User: What surface of the target does this binder cover? The target is a GCN5-related N-acetyltransferase from Salinibacter, possibly just one domain of it, and the binder is a 93-residue minibinder.

Target: MTRQELNDEIEHLAKEVLPERAQQENYPVHFDHCFLRIAYDATVGGKWDESIDRPFKDNASTDQLETAKQRLEQMVEDPDLCHRLNEKSLEYR

Starting binder: MAKAKKASKKVKKEVAKFIEEALKKVGKAKSKQEVLDVLYAVDDALYDQAALYREVQKIVAKNKKALFKAKKTDEVRKVVASILKELLKKVKA

Backbone model:
């Protein structure tokens, strides 16, 4: 996928798909910026903006964008994964 | 032995002041989106304070049904104000 296609899918997952799921399922967070933060931290294995300049969409590598998209997709299907990744995200901070 | 990091007394005072200002903004907000933007700003500001942020996550999750069912500005204002007041109580404890 192109960088633009990856960023468009990431935005769709975080702004539309996951918030809708979180209204109906037991997720640890409910807002678009929260899901992005969890996915970005999981992608870099740390507090993401300490290693990548803001905004992530412009400064992450294509491989990092693909990984972030995969984490968001996985969290759609697995709320427990979202809980685990959220805990790791908070441990970085 | 690993233990949860406790927010300092100084940080708690700064956070409490921030939440009190947020409550004033909620009272003055003229639309549903303006009210939600205040809550989003508080959520985003506390992410780097992991112990306090866990309380934010719990309080939002506890109130998510009311939050997402509220359609009118005054309904959203009541729920967001309740969330912020509960959080303020935790911070001051």
């Amino acid at each position: 996928m192109t960088r633009q296609e990856l960023n468009d899918e990431i935005e769709h997952l975080a702004k539309e798909v996951l918030p809708e799921r979180a209204q109906q399922e037991n997720y640890p967070v409910h807002f678009d910026h929260c899901f992005l933060r969890i996915a970005y931290d999981a992608t870099v294995g740390g507090k993401w903006d300490e290693s990548i300049d803001r905004p992530f969409k412009d400064n992450a590598s294509t491989d990092q964008l693909e990984t972030a998209k995969q984490r968001l997709e996985q969290m759609v299907e697995d709320p427990d994964l979202c809980h685990r990744l959220n805990e790791k995200s908070l441990e970085y901070r | 032995m690993a233990k949860a990091k406790k927010a300092s007394k100084k940080v708690k005072k700064e956070v409490a002041k921030f939440i009190e200002e947020a409550l004033k903004k909620v009272g003055k907000a003229k639309s549903k989106q303006e009210v939600l933007d205040v809550l989003y700003a508080v959520d985003d500001a506390l992410y780097d304070q992991a112990a306090l942020y866990r309380e934010v996550q719990k309080i939002v999750a506890k109130n998510k049904k009311a939050l997402f069912k509220a359609k009118k500005t005054d309904e959203v204002r009541k729920v967001v104000a309740s969330i912020l007041k509960e959080l303020l109580k935790k911070v001051k404890a």

Reply: The binder's second and third helices and the loop between them cover a stretch running from the target's Ala22 through the rings of His30, Phe31 and His33 to Arg37. They also reach Lys47 and the region from Glu87 to Arg93. Every structure and binding outcome here is computed, with no measurement behind it. Each design is compared with the reference, the best so far, beginning with the starting binder.

User: The binder's Asp43, in helix 2, hydrogen-bonds to the target's His33 and forms a salt bridge with Arg37. Is D43T predicted to harm or help the complex?

Reply: It is predicted to do great harm, and the design has no reliable placement on the target. Threonine is uncharged and branches close to the backbone, so it probably cannot reproduce aspartate's polar contacts.

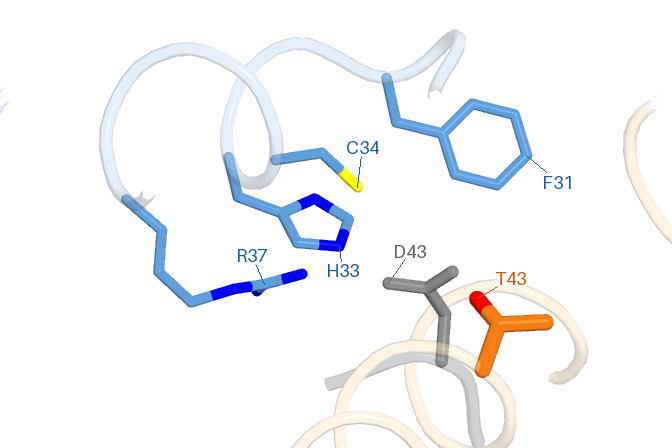
D43T laid onto the reference pose beside the target's Phe31, His33, Cys34 and Arg37, with the old side chain gray, the new one orange and target residues blue. Only one of the repeated predictions is pictured each time, with dashes for its possible hydrogen bonds; the text follows the consensus of the predictions, so the two can differ.

User: Phe68, in the binder's helix 3, rests against the target's Gln23 and His30. Is the predicted effect of F68N on affinity positive, negative or null?

Reply: Negative, and the binding arrangement becomes uncertain. A small polar amide probably offers too little surface to replace the ring.

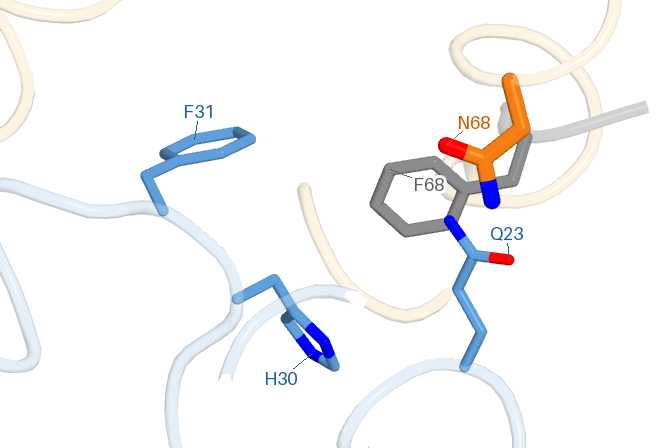
F68N with the target's Gln23, His30 and Phe31.

User: The binder's Asn63, also in helix 3, has no lasting contact with the target. What's the likely effect of N63H?

Reply: Likely no real change in predicted binding. Histidine makes no consistent contact either, which suggests that this position lies outside the working interface. The reference stays.

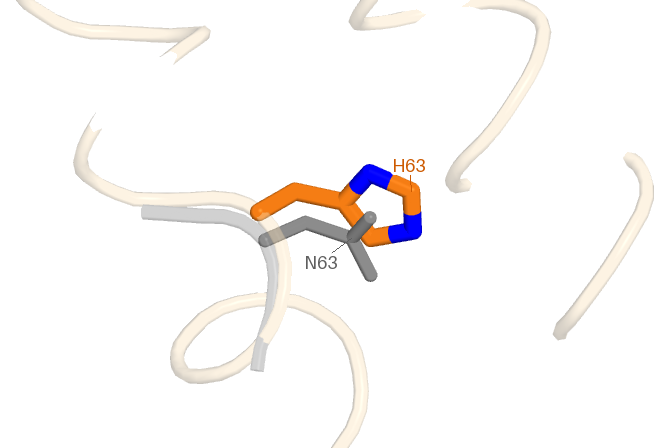
N63H, with no target residue near enough to be drawn.

User: Identify the impact on binding strength of D43L, which replaces the binder aspartate that engages the target's His33 and Arg37.

Reply: Predicted binding strength falls sharply, and no dependable pose emerges. Leucine branches at the same point as aspartate but can neither hydrogen-bond through its side chain nor pair with a charge. With the threonine result, this suggests that filling the space is not enough.

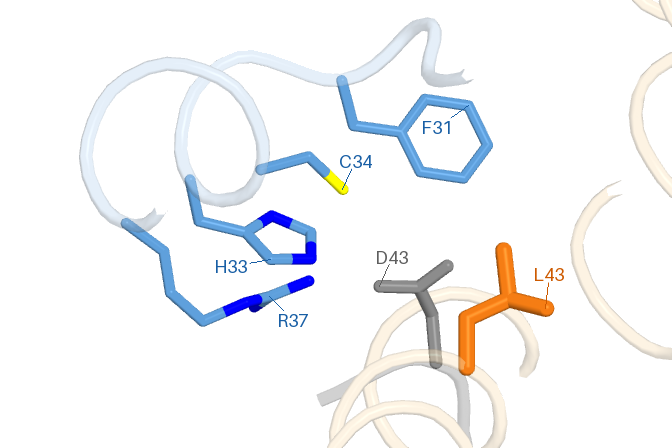
D43L laid onto the reference pose, with the target's Phe31, His33, Cys34 and Arg37.

User: Val60, in the binder's helix 3, lies against the target's His30 and Phe31. Would V60I be harmful or helpful?

Reply: Neither; the prediction is roughly neutral. Isoleucine touches the same rings, so its extra carbon seems to fit without adding much. The reference keeps valine.

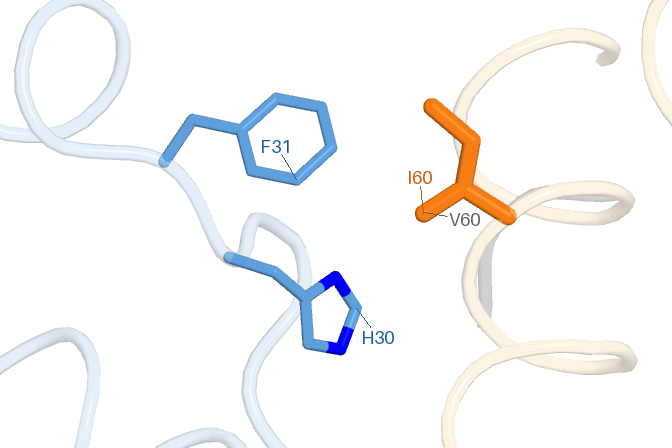
V60I with the target's His30 and Phe31.

User: Arg54, in the binder's helix 3, makes a salt bridge with the target's Glu87. Is the effect of R54N positive, negative or null?

Reply: Strongly negative for predicted affinity, with the binder's position left in doubt. Asparagine gives up both the positive charge and the long reach, and either could account for the drop.

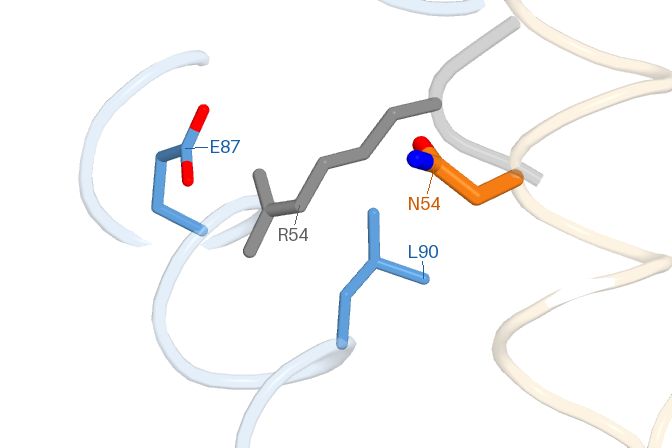
R54N with the target's Glu87 and Leu90.

User: What's the likely effect of F68K, at the binder ring that meets the target's Gln23 and His30?

Reply: Likely a large loss in predicted binding, with no trustworthy complex. Lysine is long, but a flexible chain with a charged tip is probably a poor substitute for a flat, nonpolar face.

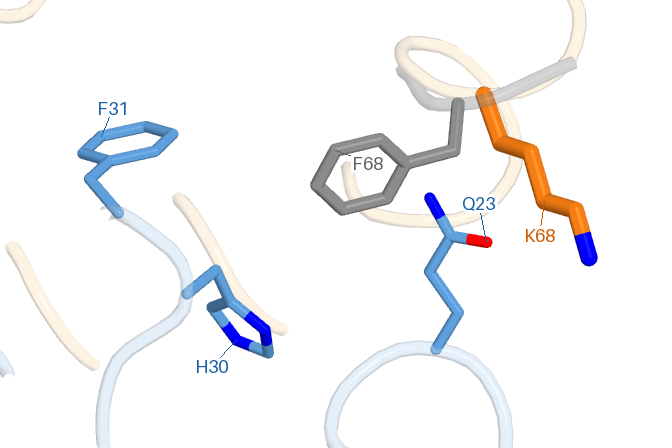
F68K with the target's Gln23, His30 and Phe31.

User: Asp48, in the binder's loop between helices 2 and 3, forms salt bridges with the target's Lys47 and Arg93. Identify the impact of D48I.

Reply: Binding strength is predicted to decrease greatly, and the design finds no convincing pose. Isoleucine would leave those positive groups facing a hydrocarbon. It may also suit the loop's backbone less well than aspartate, which is common in turns.

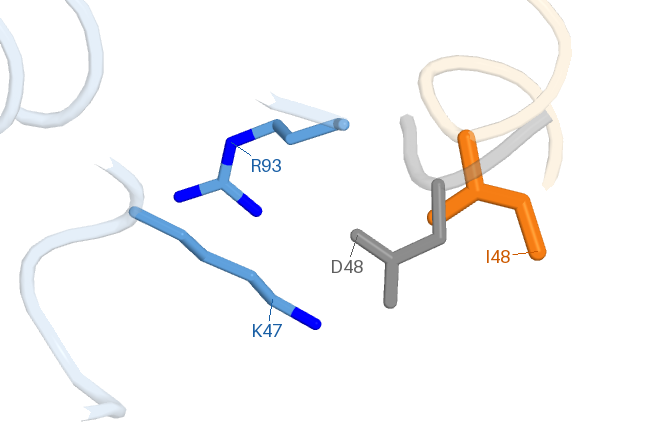
D48I with the target's Lys47 and Arg93.

User: Is F68M harmful or helpful, in place of the binder's phenylalanine against the target's Gln23 and His30?

Reply: Harmful in the prediction, though less so than lysine, and the pose is again unreliable. Methionine keeps the hydrophobic character, so the ring's rigid, broad shape probably matters too.

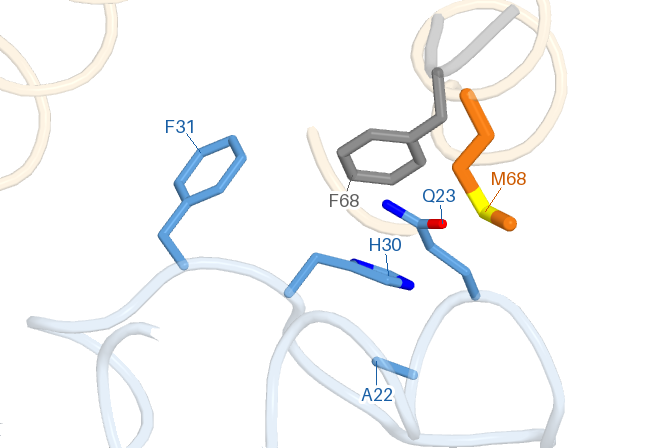
F68M with the target's Ala22, Gln23, His30 and Phe31.

User: Tyr53, in the binder's helix 3, hydrogen-bonds to the target's Arg37 and leans on Leu90. Is the effect of Y53Q on affinity positive, negative or null?

Reply: Strongly positive, as predicted, and this design becomes the reference. Gln53 still touches the target's Leu90 but gives up the bond to Arg37.

Contacts shift elsewhere too. The binder's Tyr40 now touches and hydrogen-bonds to the target's Asp32, and the binder's Lys5 meets the target's Arg93. The binder's Asp43 loses its salt bridge with Arg37, while its Tyr47 loses the hydrogen bond to the target's Ser89 and the contact with Leu90. Removing the bulky ring may let the binder settle differently, though no single contact clearly explains the gain.

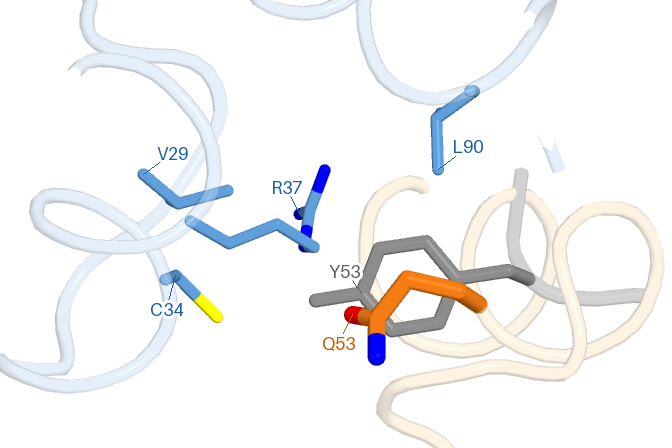
Y53Q with the target's Val29, Cys34, Arg37 and Leu90.

User: In this reference, the binder's Asp43 sits against the target's Phe31 and His33 and hydrogen-bonds to His33. What's the likely effect of D43N?

Reply: Likely a loss in predicted binding. Asparagine keeps those contacts, but the binder's Tyr47 no longer touches the target's His33. Since the amide is nearly the same shape as aspartate, the negative charge may matter even without the salt bridge to Arg37.

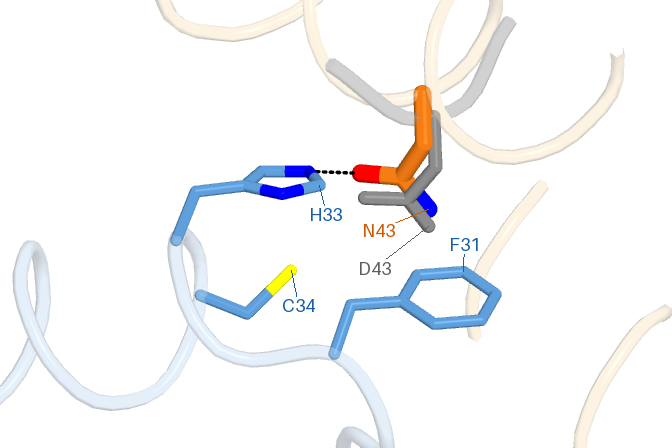
D43N with the target's Phe31, His33 and Cys34.

User: Lys64, in the binder's helix 3, hydrogen-bonds to the backbone of the target's Ala22 and Glu25 and lies along Gln23 and His30. Identify the impact of K64V.

Reply: Predicted binding strength decreases. Valine retains only the His30 contact, and the binder's Lys5 parts from the target's Arg93. The likely cause is that valine has neither the length nor the amino group to reach the backbone carbonyls where the target's helix ends.

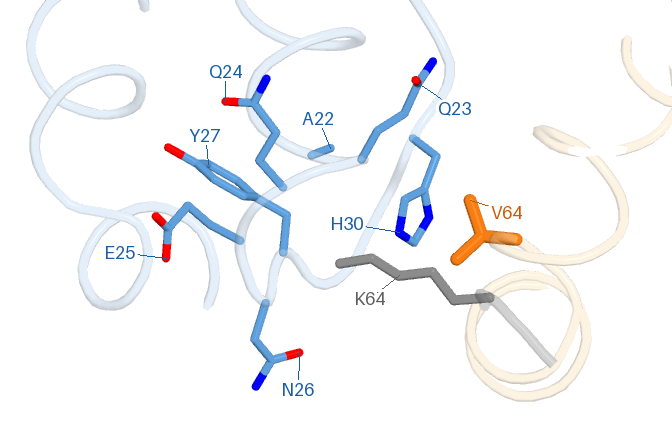
K64V with the target's Ala22, Gln23, Gln24, Glu25, Asn26, Tyr27 and His30.

User: The binder's Phe68 still contacts the target's Gln23 and His30. Is F68D harmful or helpful?

Reply: Very harmful by prediction, leaving no credible docked arrangement. Aspartate is short and costly to strip of water. All the replacements here lose the ring, and the charged ones fare worst, which suggests a site that prefers a broad, uncharged surface.

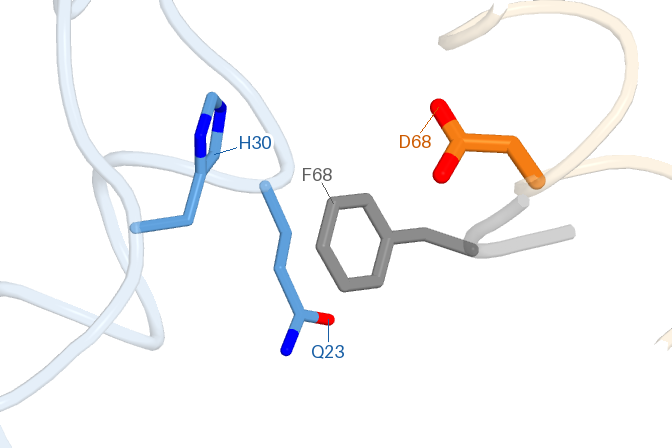
F68D laid onto the reference pose, with the target's Gln23 and His30.

User: With Gln53 in place, the binder's Val60 touches just the target's His30. Is the effect of V60I positive, negative or null in this setting?

Reply: Positive for predicted affinity, so the reference now carries Y53Q/V60I. Isoleucine also touches only His30, so the contacts don't explain the gain. The same edit is neutral alongside Tyr53, and perhaps the shifted interface leaves room that an extra carbon can fill.

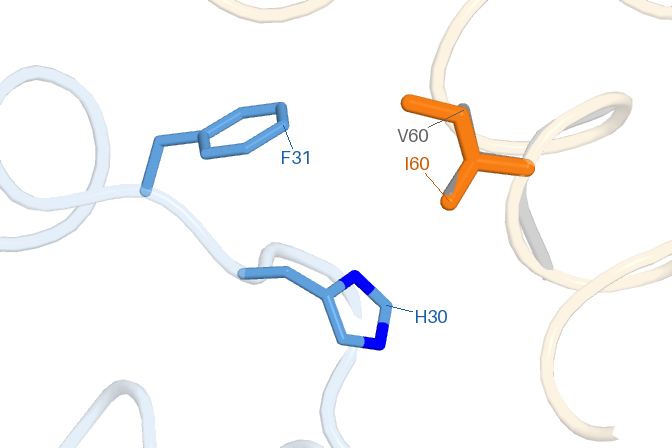
V60I with the target's His30 and Phe31.

User: Leu39, in the binder's helix 2, nestles against the target's Phe31. What's the likely effect of L39Q?

Reply: Likely weaker binding in the model. Glutamine still reaches Phe31, but a polar amide is probably a poorer partner for that ring than leucine's hydrocarbon.

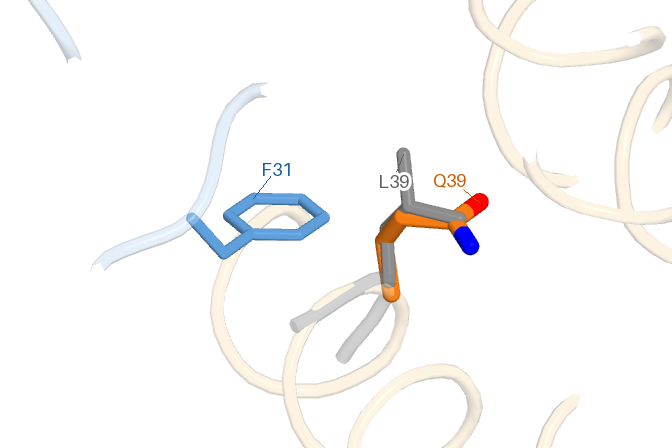
L39Q with the target's Phe31.

User: The binder's Asp43 still touches the target's Phe31 and hydrogen-bonds to the adjacent His33. Identify the impact of D43E.

Reply: Binding strength is predicted to drop steeply. Glutamate keeps those contacts and also reaches the target's Cys34, and the binder's Asp48 regains a salt bridge with the target's Lys47. However, the binder's Tyr47 loses touch with His33, as it does with asparagine. The charge is unchanged, so the extra length probably disturbs the fit despite the added contacts.

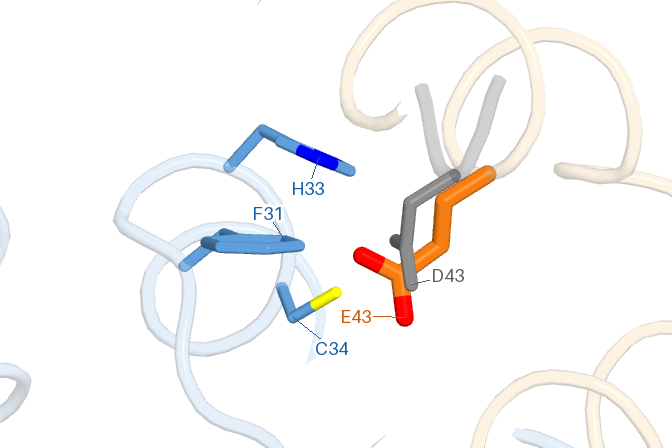
D43E with the target's Phe31, His33 and Cys34.

User: Which design comes out best overall?

Reply: The one carrying Y53Q/V60I. It is predicted to bind far better than the starting binder, and its interface is modelled with confidence.

Final binder: MAKAKKASKKVKKEVAKFIEEALKKVGKAKSKQEVLDVLYAVDDALYDQAALQREVQKIIAKNKKALFKAKKTDEVRKVVASILKELLKKVKA

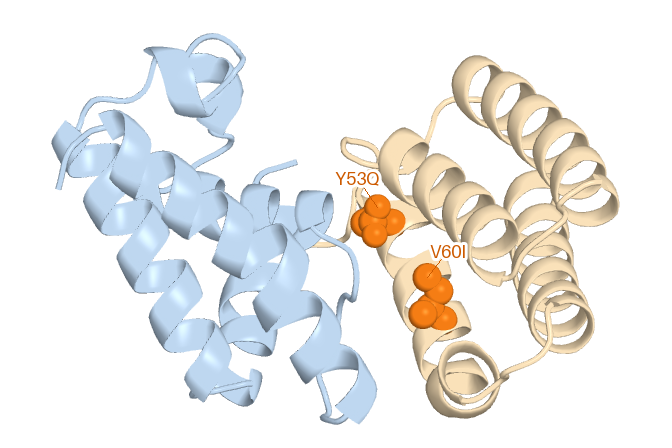
The whole final complex, with the target pale blue, the binder pale orange and the side chains that differ from the start as orange spheres.

User: What does this target want from a binder?

Reply: The predictions favor close-fitting partners for the target's His30, Phe31 and His33. On the binder, that means hydrophobic Leu39 against Phe31, aromatic Phe68 against Gln23 and His30, and Asp43, both short and acidic, bonded to His33. Lys64 supplies a long hydrogen-bond donor for the target's backbone at Ala22 and Glu25.

Toward the target's Leu90, glutamine is favored over tyrosine at binder position 53, and with it isoleucine over valine at 60. The binder's Asp48 pairs with the target's Arg93, although it also lies near the like-charged Asp49. The binder's Arg54 is worth keeping, though it is varied only in the starting design and ends up against Leu90 without its salt bridge. The binder's Tyr40, Asp44, Tyr47 and Gln57 add hydrogen bonds, but their importance is untested.

The predictions argue against lengthening or neutralizing the binder's Asp43, making position 39 polar, putting a hydrocarbon at 48, shortening 54 or 64, and removing the ring at 68, especially in exchange for a charge.